The starting design is an antibody Fv directed at an acyl carrier protein from an unclassified Streptomyces. In the model, it has no settled position on the target. All structures and effects here come from computational prediction, not measurement.

Target sequence: MDPIFSTVVTCLHKVLAREVPIEPETSIISDLGLDSLQMIELLLTVEDALQVELDFENMDMDCLESVDAFCRFVSTKG

Starting design: VH: EVQLVQSGAEVKKPGESLKISCKGSGYSFTSSLLGWVRQMPGKGLEWMGIILPSESITRYSPSFQGQVTISADKSISTAYLQWSSLKASDTAMYYCARLISEETGKAFWGQGTLVTVSS VL: DIQMTQSPSSLSASVGDRVTITCRASQSVLFFLNWYQQKPGKAPKLLIYAKTKLGSGVPSRFSGSGSGTDFTLTISSLQPEDFATYYCQQLRTRQWTFGQGTKVEVK

A model of the two together, with the target as the first chain:
């Protein structure tokens, strides 16, 4: 099991305040429907959980098209 | 009704400590981001930092990192902004602000706490 | 760090005028942009969030538009209660940066 993926899923569940099925292909924007504040909450929560500083300024919104893409963004910026 | 009520105005001398408060009501305090904003006399708005109380996560503006402490007491739905040693340059109005999801279309600001630091 | 530059710094206008205020970000903030109104001695009030969305209870004469770096607040017909200072704010980063403000004064 990829520890980044499992951590991201946990963070998403916290931000959504519900336990929904999440797959690598699940879209954070269109399937989960995070709004702009929830996206900031997700990023902060992931930074804290992984003890990394994510590069918000250079984050491409395409990385939110799937959980897998977001995990790649997280892994390359950690 | 959502409200952010801040503690009253303060008059202090340089070198004194200070802790001001922001009490939230009418919403889930712990699950909402709350920020602190400074406004120096005659100047614009400057964000200082944010807190997500449910996760005890804080983040500071680089200009304020190490200069202030942001904290919260979840049991009384209150956020704090604290200085260990005030400077005359800390004279300003301080606001707390609650950002809320786009679905509600609302943001809430406290009424402000005027802090005056003079010798 | 993302810099937010507003223009103009101040303007004079009459009731009924169309007022346009611009805000430029040093890099894209996508749709993570808010506009606030502040009157002297009062806390700021949200007008526009997510670039174009009208805040709850905000009159429809206010509108937001723009791209990822260039944003506009428009007041279609200025009312007496609209004389105030206006701020843009980006929320894309953890550094919730404000523009320096635009003061709208009575002509």
């Amino acid at each position: 099991m990829d520890p980044i993926f499992s951590t991201v899923v946990t963070c998403l569940h916290k931000v959504l305040a519900r336990e929904v099925p999440i797959e690598p292909e699940t879209s954070i924007i269109s399937d989960l429907g995070l709004d702009s504040l929830q996206m900031i909450e997700l990023l902060l929560t992931v930074e804290d959980a992984l003890q990394v500083e994510l590069d918000f300024e250079n984050m491409d919104m395409d990385c939110l098209e799937s959980v897998d893409a977001f995990c790649r963004f997280v892994s390359t910026k950690g | 009704e959502v409200q952010l009520v801040q503690s009253g105005a303060e008059v202090k001398k340089p070198g004194e400590s200070l802790k001001i408060s922001c009490k939230g009501s009418g919403y889930s305090f712990t699950s909402s981001l709350l920020g602190w904003v400074r406004q120096m006399p005659g100047k614009g708005l400057e964000w200082m930092g944010i807190i997500l109380p449910s996760e005890s996560i804080t983040r500071y503006s680089p200009s304020f990192q190490g200069q202030v402490t942001i904290s919260a007491d979840k049991s009384i739905s209150t956020a704090y902004l604290q200085w260990s040693s005030l400077k005359a340059s800390d004279t300003a109005m301080y606001y707390c602000a609650r950002l809320i999801s786009e679905e509600t279309g609302k943001a809430f600001w406290g009424q402000g706490t005027l802090v005056t630091v003079s010798s | 760090d993302i810099q937010m530059t507003q223009s103009p710094s101040s303007l004079s206008a009459s009731v009924g005028d169309r007022v346009t205020i611009t805000c430029r970000a040093s890099q894209s903030v996508l749709f993570f942009l808010n506009w606030y109104q502040q009157k002297p001695g009062k806390a700021p009030k949200l007008l526009i969030y997510a670039k174009t969305k009208l805040g709850s209870g905000v009159p429809s004469r206010f509108s937001g538009s723009g791209s990822g770096t260039d944003f506009t607040l428009t007041i279609s017909s200025l009312q007496p209660e609209d004389f105030a200072t206006y701020y843009c704010q980006q929320l894309r980063t953890r550094q919730w940066t404000f523009g320096q403000g635009t003061k709208v004064e009575v002509k």

Numbering runs sequentially along each chain rather than following an antibody scheme. Binder residues are marked heavy or light.

## Mutant 1: heavy 50, 57 and 59

Heavy Ile50 to Phe, Ile57 to Arg and Arg59 to Lys alter CDR-H2, which has no defined contacts. When these are modeled, the complex is destabilized. The mutant is also unsettled, so contacts cannot explain the loss. The start remains the working design.

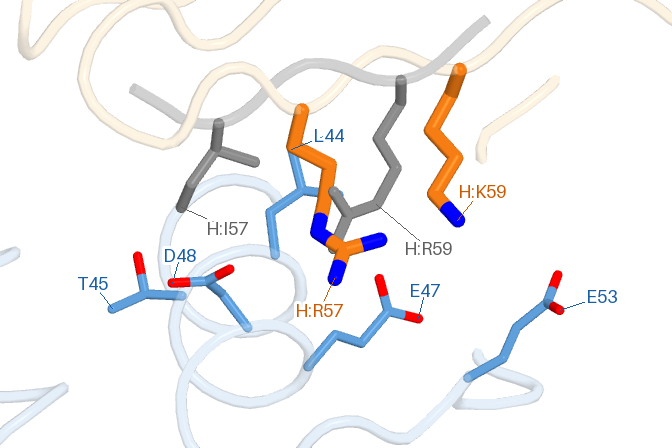
Heavy Ile57 to Arg and Arg59 to Lys (old side chains gray, new orange) with target Leu44, Glu47 and Asp48 (blue). Here and below, any dashes link polar atoms that lie close in one sampled model; the text follows the consensus of the predictions, so the two can differ.

## Mutant 2: heavy 101 and 104, light 50

Heavy Ser101 to Thr and Thr104 to Pro in CDR-H3 join light Ala50 to Gln in CDR-L2, again without defined prior contacts. After these substitutions, predicted affinity is much higher, and this becomes the working design.

The Fv now docks. Heavy Thr101 rests against target Leu37 and Glu41, hydrogen bonding to the latter, and heavy Pro104 meets target Asp35. Light Gln50 touches target Asp35 and Ser36 and bonds to the Ser36 backbone. Proline may stiffen the loop while threonine's methyl adds packing, though no substitution is isolated.

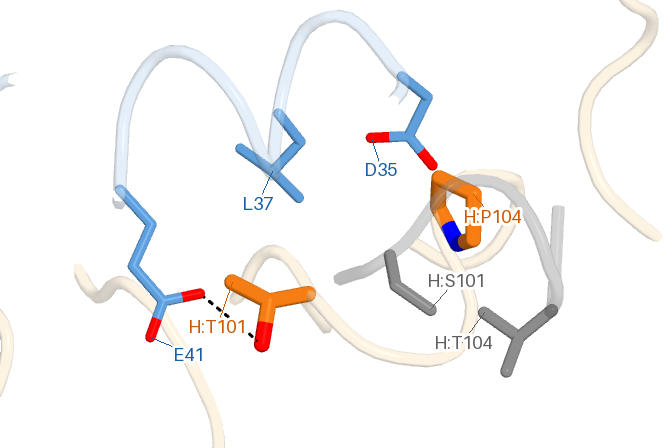
Heavy Ser101 to Thr and Thr104 to Pro with target Asp35, Leu37 and Glu41, the old binder superimposed on the new pose.

## Mutant 3: heavy 99 and 104, light 92

Heavy Leu99 to Gly and Pro104 to Thr replace residues touching target Leu37 and Asp35, respectively. Light Arg92 to Leu replaces a CDR-L3 residue bonded to the target backbone at Phe56, Glu57 and Met59. With these, the complex is expected to be much less stable, and the working design stays.

All three positions lose most or all contact, and heavy Thr101 disengages. A looser CDR-H3 may be responsible.

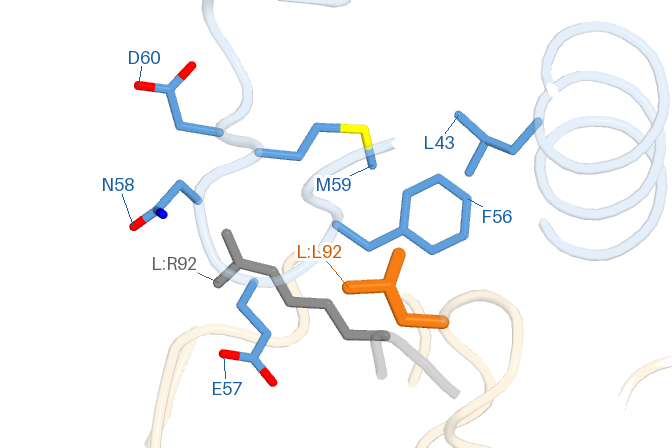
Light Arg92 to Leu with target Leu43, Phe56, Glu57 and Met59.

## Mutant 4: heavy 100 and 104

Heavy Ile100 to Val trims a residue grazing target Leu37, while heavy Pro104 to Thr replaces the ring against target Asp35. The predicted outcome is a large loss of affinity, so neither is kept.

Heavy Thr104 finds no lasting partner, and heavy Thr101 releases target Glu41. This again suggests that proline helps position the loop.

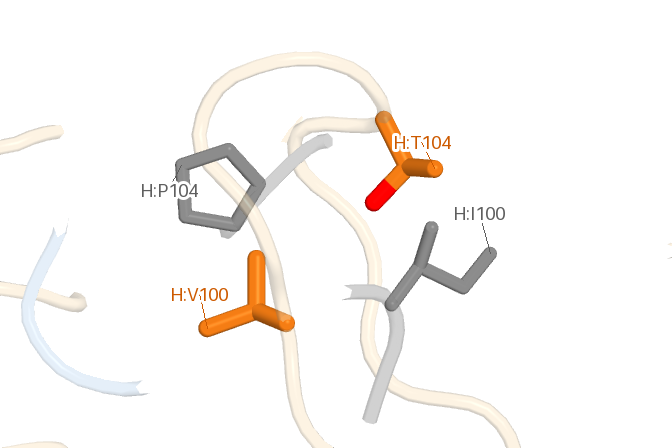
Heavy Ile100 to Val and Pro104 to Thr, the old binder superimposed on the new pose.

## Mutant 5: heavy 52 and 59

Heavy Leu52 to Phe enlarges a residue against target Glu41. Heavy Arg59 to Ile replaces one touching target Leu44 and salt-bridging to Glu47. When the pair is modeled, the complex is strongly destabilized, and both are dropped.

The Fv loses its defined placement, possibly because the aromatic or branched side chain fits poorly.

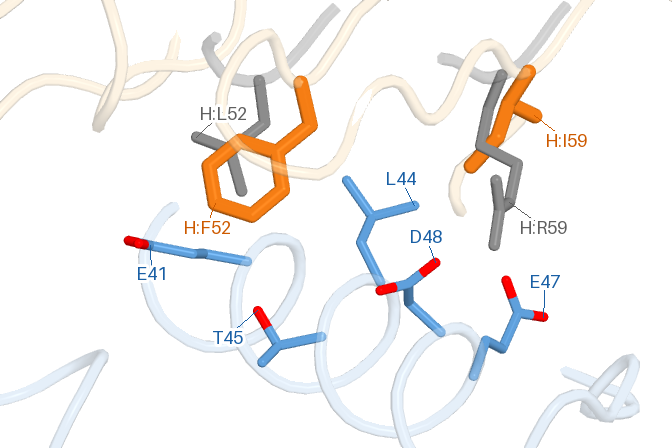
Heavy Leu52 to Phe and Arg59 to Ile, overlaid on the earlier pose with target Glu41, Leu44 and Glu47.

## Mutant 6: light 52, 92 and 93

Light Thr52 to Asp changes a residue without lasting contact. Light Arg92 to Leu and Thr93 to Ser change the backbone-bonding arginine and its neighbor against target Glu57. Afterward, predicted affinity is higher, making this the working design.

Light Leu92 lies against target Phe56, light Ser93 stays on target Glu57, and light Asp52 remains unengaged. Light Ile2 and Gln27 also reach target Glu57. The nonpolar pairing and added contacts may outweigh the lost hydrogen bonds, including that from heavy Thr101 to target Glu41.

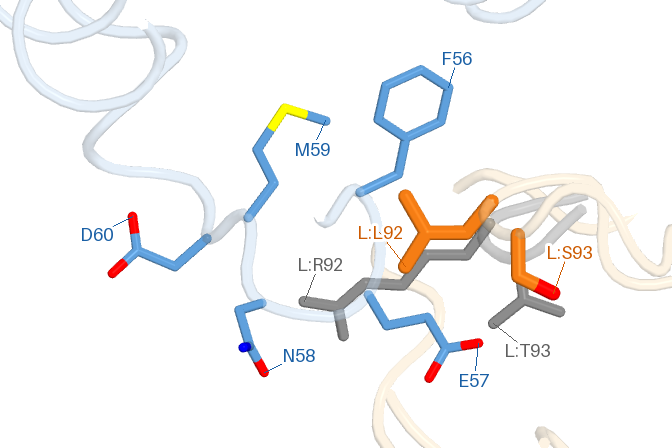
Light Arg92 to Leu and Thr93 to Ser with target Phe56, Glu57 and Met59.

## Mutant 7: heavy 54 and 100, light 32

Heavy Ser54 to His and Ile100 to Tyr alter residues with little or no contact. Light Phe32 to Val shrinks a CDR-L1 residue spanning target Ser36, Met39, Ile40 and Met59. If the binder acquires these, the complex is expected to be far less stable, so none advances.

Light Val32 reaches only target Ser36 and Ile40, while the heavy replacements add no contact. Uncovering the two methionines plausibly contributes.

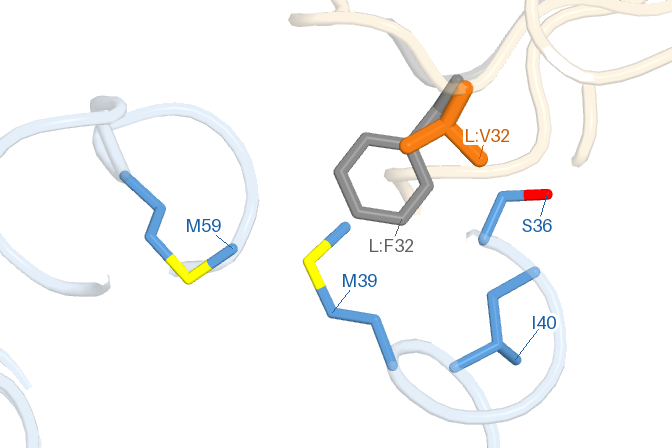
Light Phe32 to Val with target Ser36, Met39, Ile40 and Met59.

## Mutant 8: heavy 59, light 50

Heavy Arg59 to Asn replaces the salt-bridge partner of target Glu47, and light Gln50 to Ser shortens the residue on target Asp35 and Ser36. The prediction is a gain of affinity, and this becomes the working design.

Heavy Asn59 touches target Leu44, and light Ser50 hydrogen bonds to both the backbone and side chain of target Ser36. Heavy Thr101 regains its bond to target Glu41. Shorter polar side chains may allow a closer fit, and this salt bridge appears dispensable.

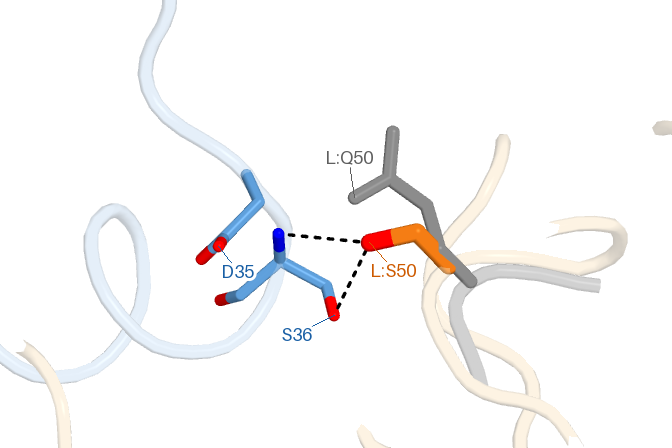
Light Gln50 to Ser with target Asp35 and Ser36.

## Mutant 9: heavy 104 and 106, light 50

Heavy Pro104 to Gly changes a residue now grazing target Asp35, heavy Lys106 to Phe an unengaged one, and light Ser50 to Ala the partner of target Ser36. When these are modeled, the complex is greatly destabilized, and they are discarded.

No clear binding mode survives. Greater loop flexibility and the missing hydroxyl are both plausible causes.

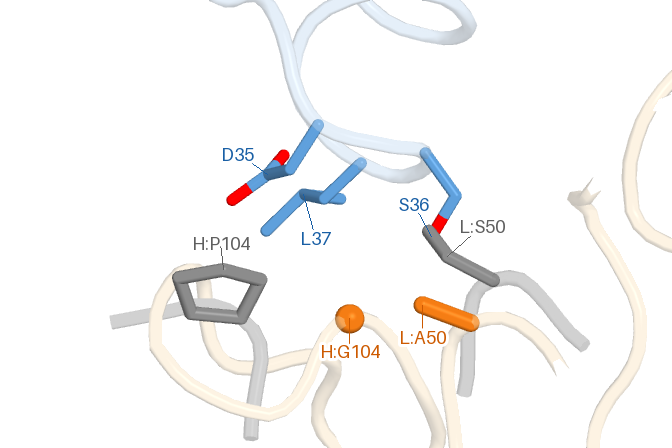
Light Ser50 to Ala and heavy Pro104 to Gly with target Asp35, Ser36 and Leu37.

## Mutant 10: heavy 57, light 49

Heavy Ile57 to Val shortens a residue on target Leu44 and Asp48. Light Tyr49 to Trp enlarges a framework residue brushing target Asp35. After both, computed affinity is lower, and the working design stands.

Light Trp49 meets target Asp35 and Leu37, but heavy Val57 loses contact, and heavy Leu33 and Thr101 leave target Leu37. Valine may be too short, or tryptophan may displace existing packing.

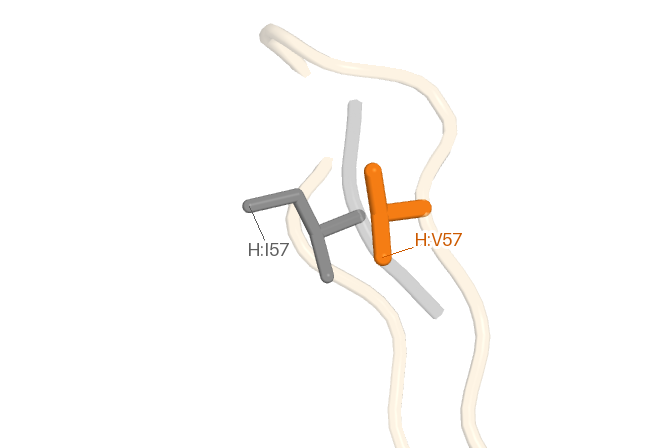
Heavy Ile57 to Val, the old binder superimposed on the new pose.

## Mutant 11: heavy 99 and 101, light 94

Heavy Leu99 to Gly and Thr101 to Asp change residues on target Leu37, the second also bonded to target Glu41. Light Arg94 to Thr replaces a residue that salt-bridges to target Glu47, bonds to the Leu54 backbone and touches Phe56. With these, the complex is expected to be much less stable, so none is retained.

Docking becomes uncertain. Aspartate may repel target Glu41, compounding the loss of packing and charge pairing.

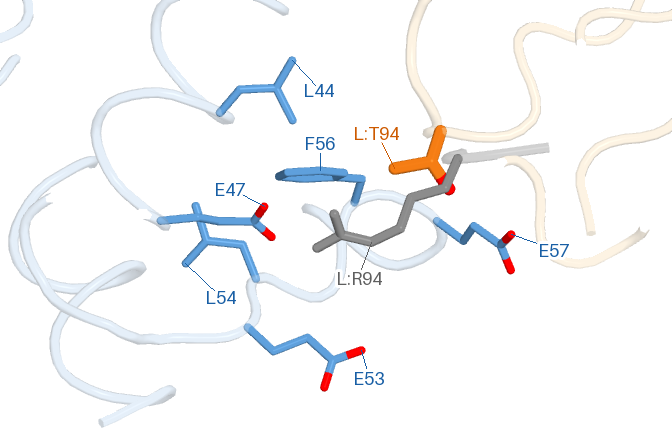
Light Arg94 to Thr with target Glu47, Leu54 and Phe56.

## Mutant 12: heavy 104, light 32 and 96

Heavy Pro104 to Ala, beside target Asp35, accompanies light Phe32 to Leu and Trp96 to Arg, which replace two rings touching target Ile40. The predicted outcome is a loss of affinity, leaving the working design unchanged.

Light Leu32 keeps only target Ser36 and Met39, light Arg96 merely skims target Ile40 and Leu44, and heavy Ala104 still grazes target Asp35. Reduced hydrophobic coverage is a likely cost.

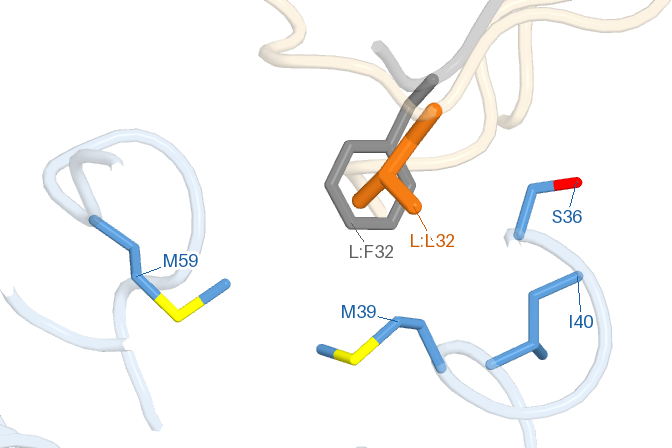
Light Phe32 to Leu with target Ser36, Met39, Ile40 and Met59.

## Mutant 13: heavy 50, light 30 and 92

Heavy Ile50 to Tyr enlarges a residue skimming target Leu44. Light Leu30 to Phe alters one on target Met59, Asp60 and Met61, and light Leu92 to Asn one on target Phe56 and Glu57. When these are modeled, the complex is severely destabilized, and they are set aside.

The Fv cannot be reliably placed, so crowding by the rings and lost nonpolar packing remain conjectures.

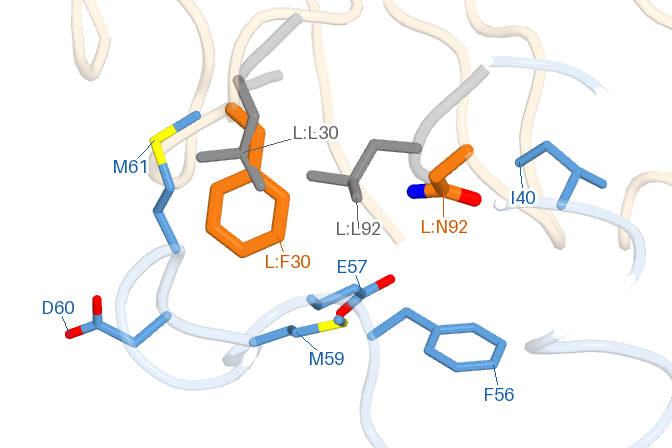
Light Leu30 to Phe and Leu92 to Asn with target Phe56, Glu57, Met59 and Met61.

## Mutant 14: heavy 99, light 30

Heavy Leu99 to Tyr changes a contact with target Leu37, and light Leu30 to Arg changes the cover over target Met59 through Met61. Afterward, predicted affinity is far lower, and neither is adopted.

Heavy Tyr99 still touches target Leu37, but light Arg30 retains only target Met61. A charged side chain probably suits this methionine patch poorly, although tyrosine's bulk may also matter.

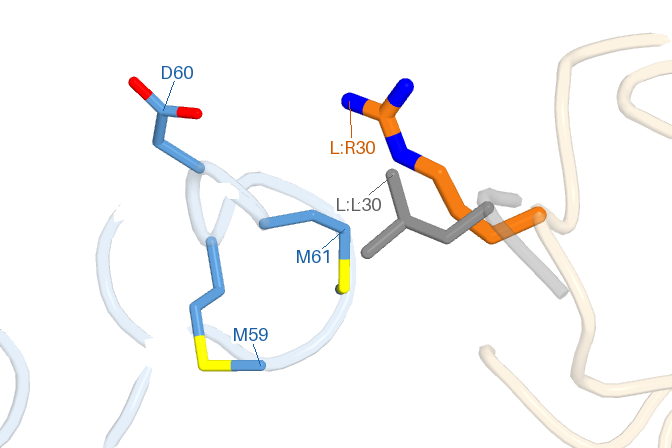
Light Leu30 to Arg with target Met59, Asp60 and Met61.

## Mutant 15: heavy 57, light 91 and 94

Heavy Ile57 to Val trims the residue on target Leu44 and Asp48. Light Leu91 to Trp enlarges one grazing target Ile40, and light Arg94 to Glu reverses the charge facing target Glu47. Given these, the complex is expected to be far less stable, and none carries forward.

No dependable pose emerges. Repulsion between the glutamates is plausible, but cannot be separated from the other changes.

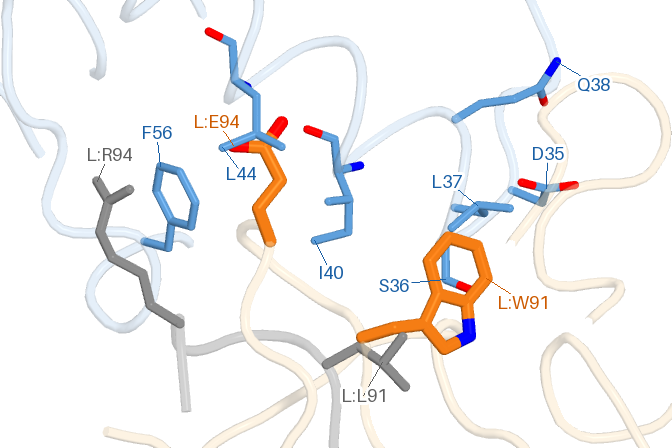
Light Arg94 to Glu and Leu91 to Trp, overlaid on the earlier pose with target Ser36, Ile40, Leu44 and Phe56.

## The design and its target

Mutant 8 is the best overall, with a confidently modeled interface and much higher predicted affinity than the start. It carries the new residues heavy Asn59, Thr101 and Pro104, and light Ser50, Asp52, Leu92 and Ser93.

Final design: VH: EVQLVQSGAEVKKPGESLKISCKGSGYSFTSSLLGWVRQMPGKGLEWMGIILPSESITNYSPSFQGQVTISADKSISTAYLQWSSLKASDTAMYYCARLITEEPGKAFWGQGTLVTVSS VL: DIQMTQSPSSLSASVGDRVTITCRASQSVLFFLNWYQQKPGKAPKLLIYSKDKLGSGVPSRFSGSGSGTDFTLTISSLQPEDFATYYCQQLLSRQWTFGQGTKVEVK

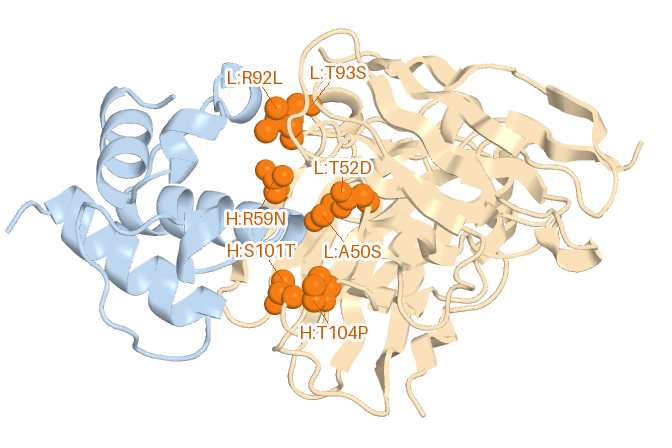
The final complex, with the target pale blue, the binder pale orange and side chains changed from the start as orange spheres.

Because substitutions always come in groups, individual preferences are inferences. The predictions favor broad hydrophobic coverage: aromatic light Phe31, Phe32 and Trp96 across target Ser36, Met39, Ile40, Met59 and Met61, with light Leu30 on target Met59 through Met61 and light Leu92 on target Phe56. Aliphatic heavy Leu33 and Leu99 cover target Leu37, and heavy Ile57 reaches target Leu44.

They also favor compact polar residues, with light Ser50 bonded to target Ser36, heavy Thr101 bonded to target Glu41 and heavy Asn59 beside target Leu44, along with proline at heavy 104. Light Arg94 and heavy Glu55 supply salt bridges to target Glu47 and Lys14, respectively.

The predictions argue against glycine at heavy 99 or 104, smaller side chains at light 32 or heavy 57, arginine at light 30 or 96, added aromatic bulk at heavy 50 or 52, and acidic residues facing target Glu41 or Glu47.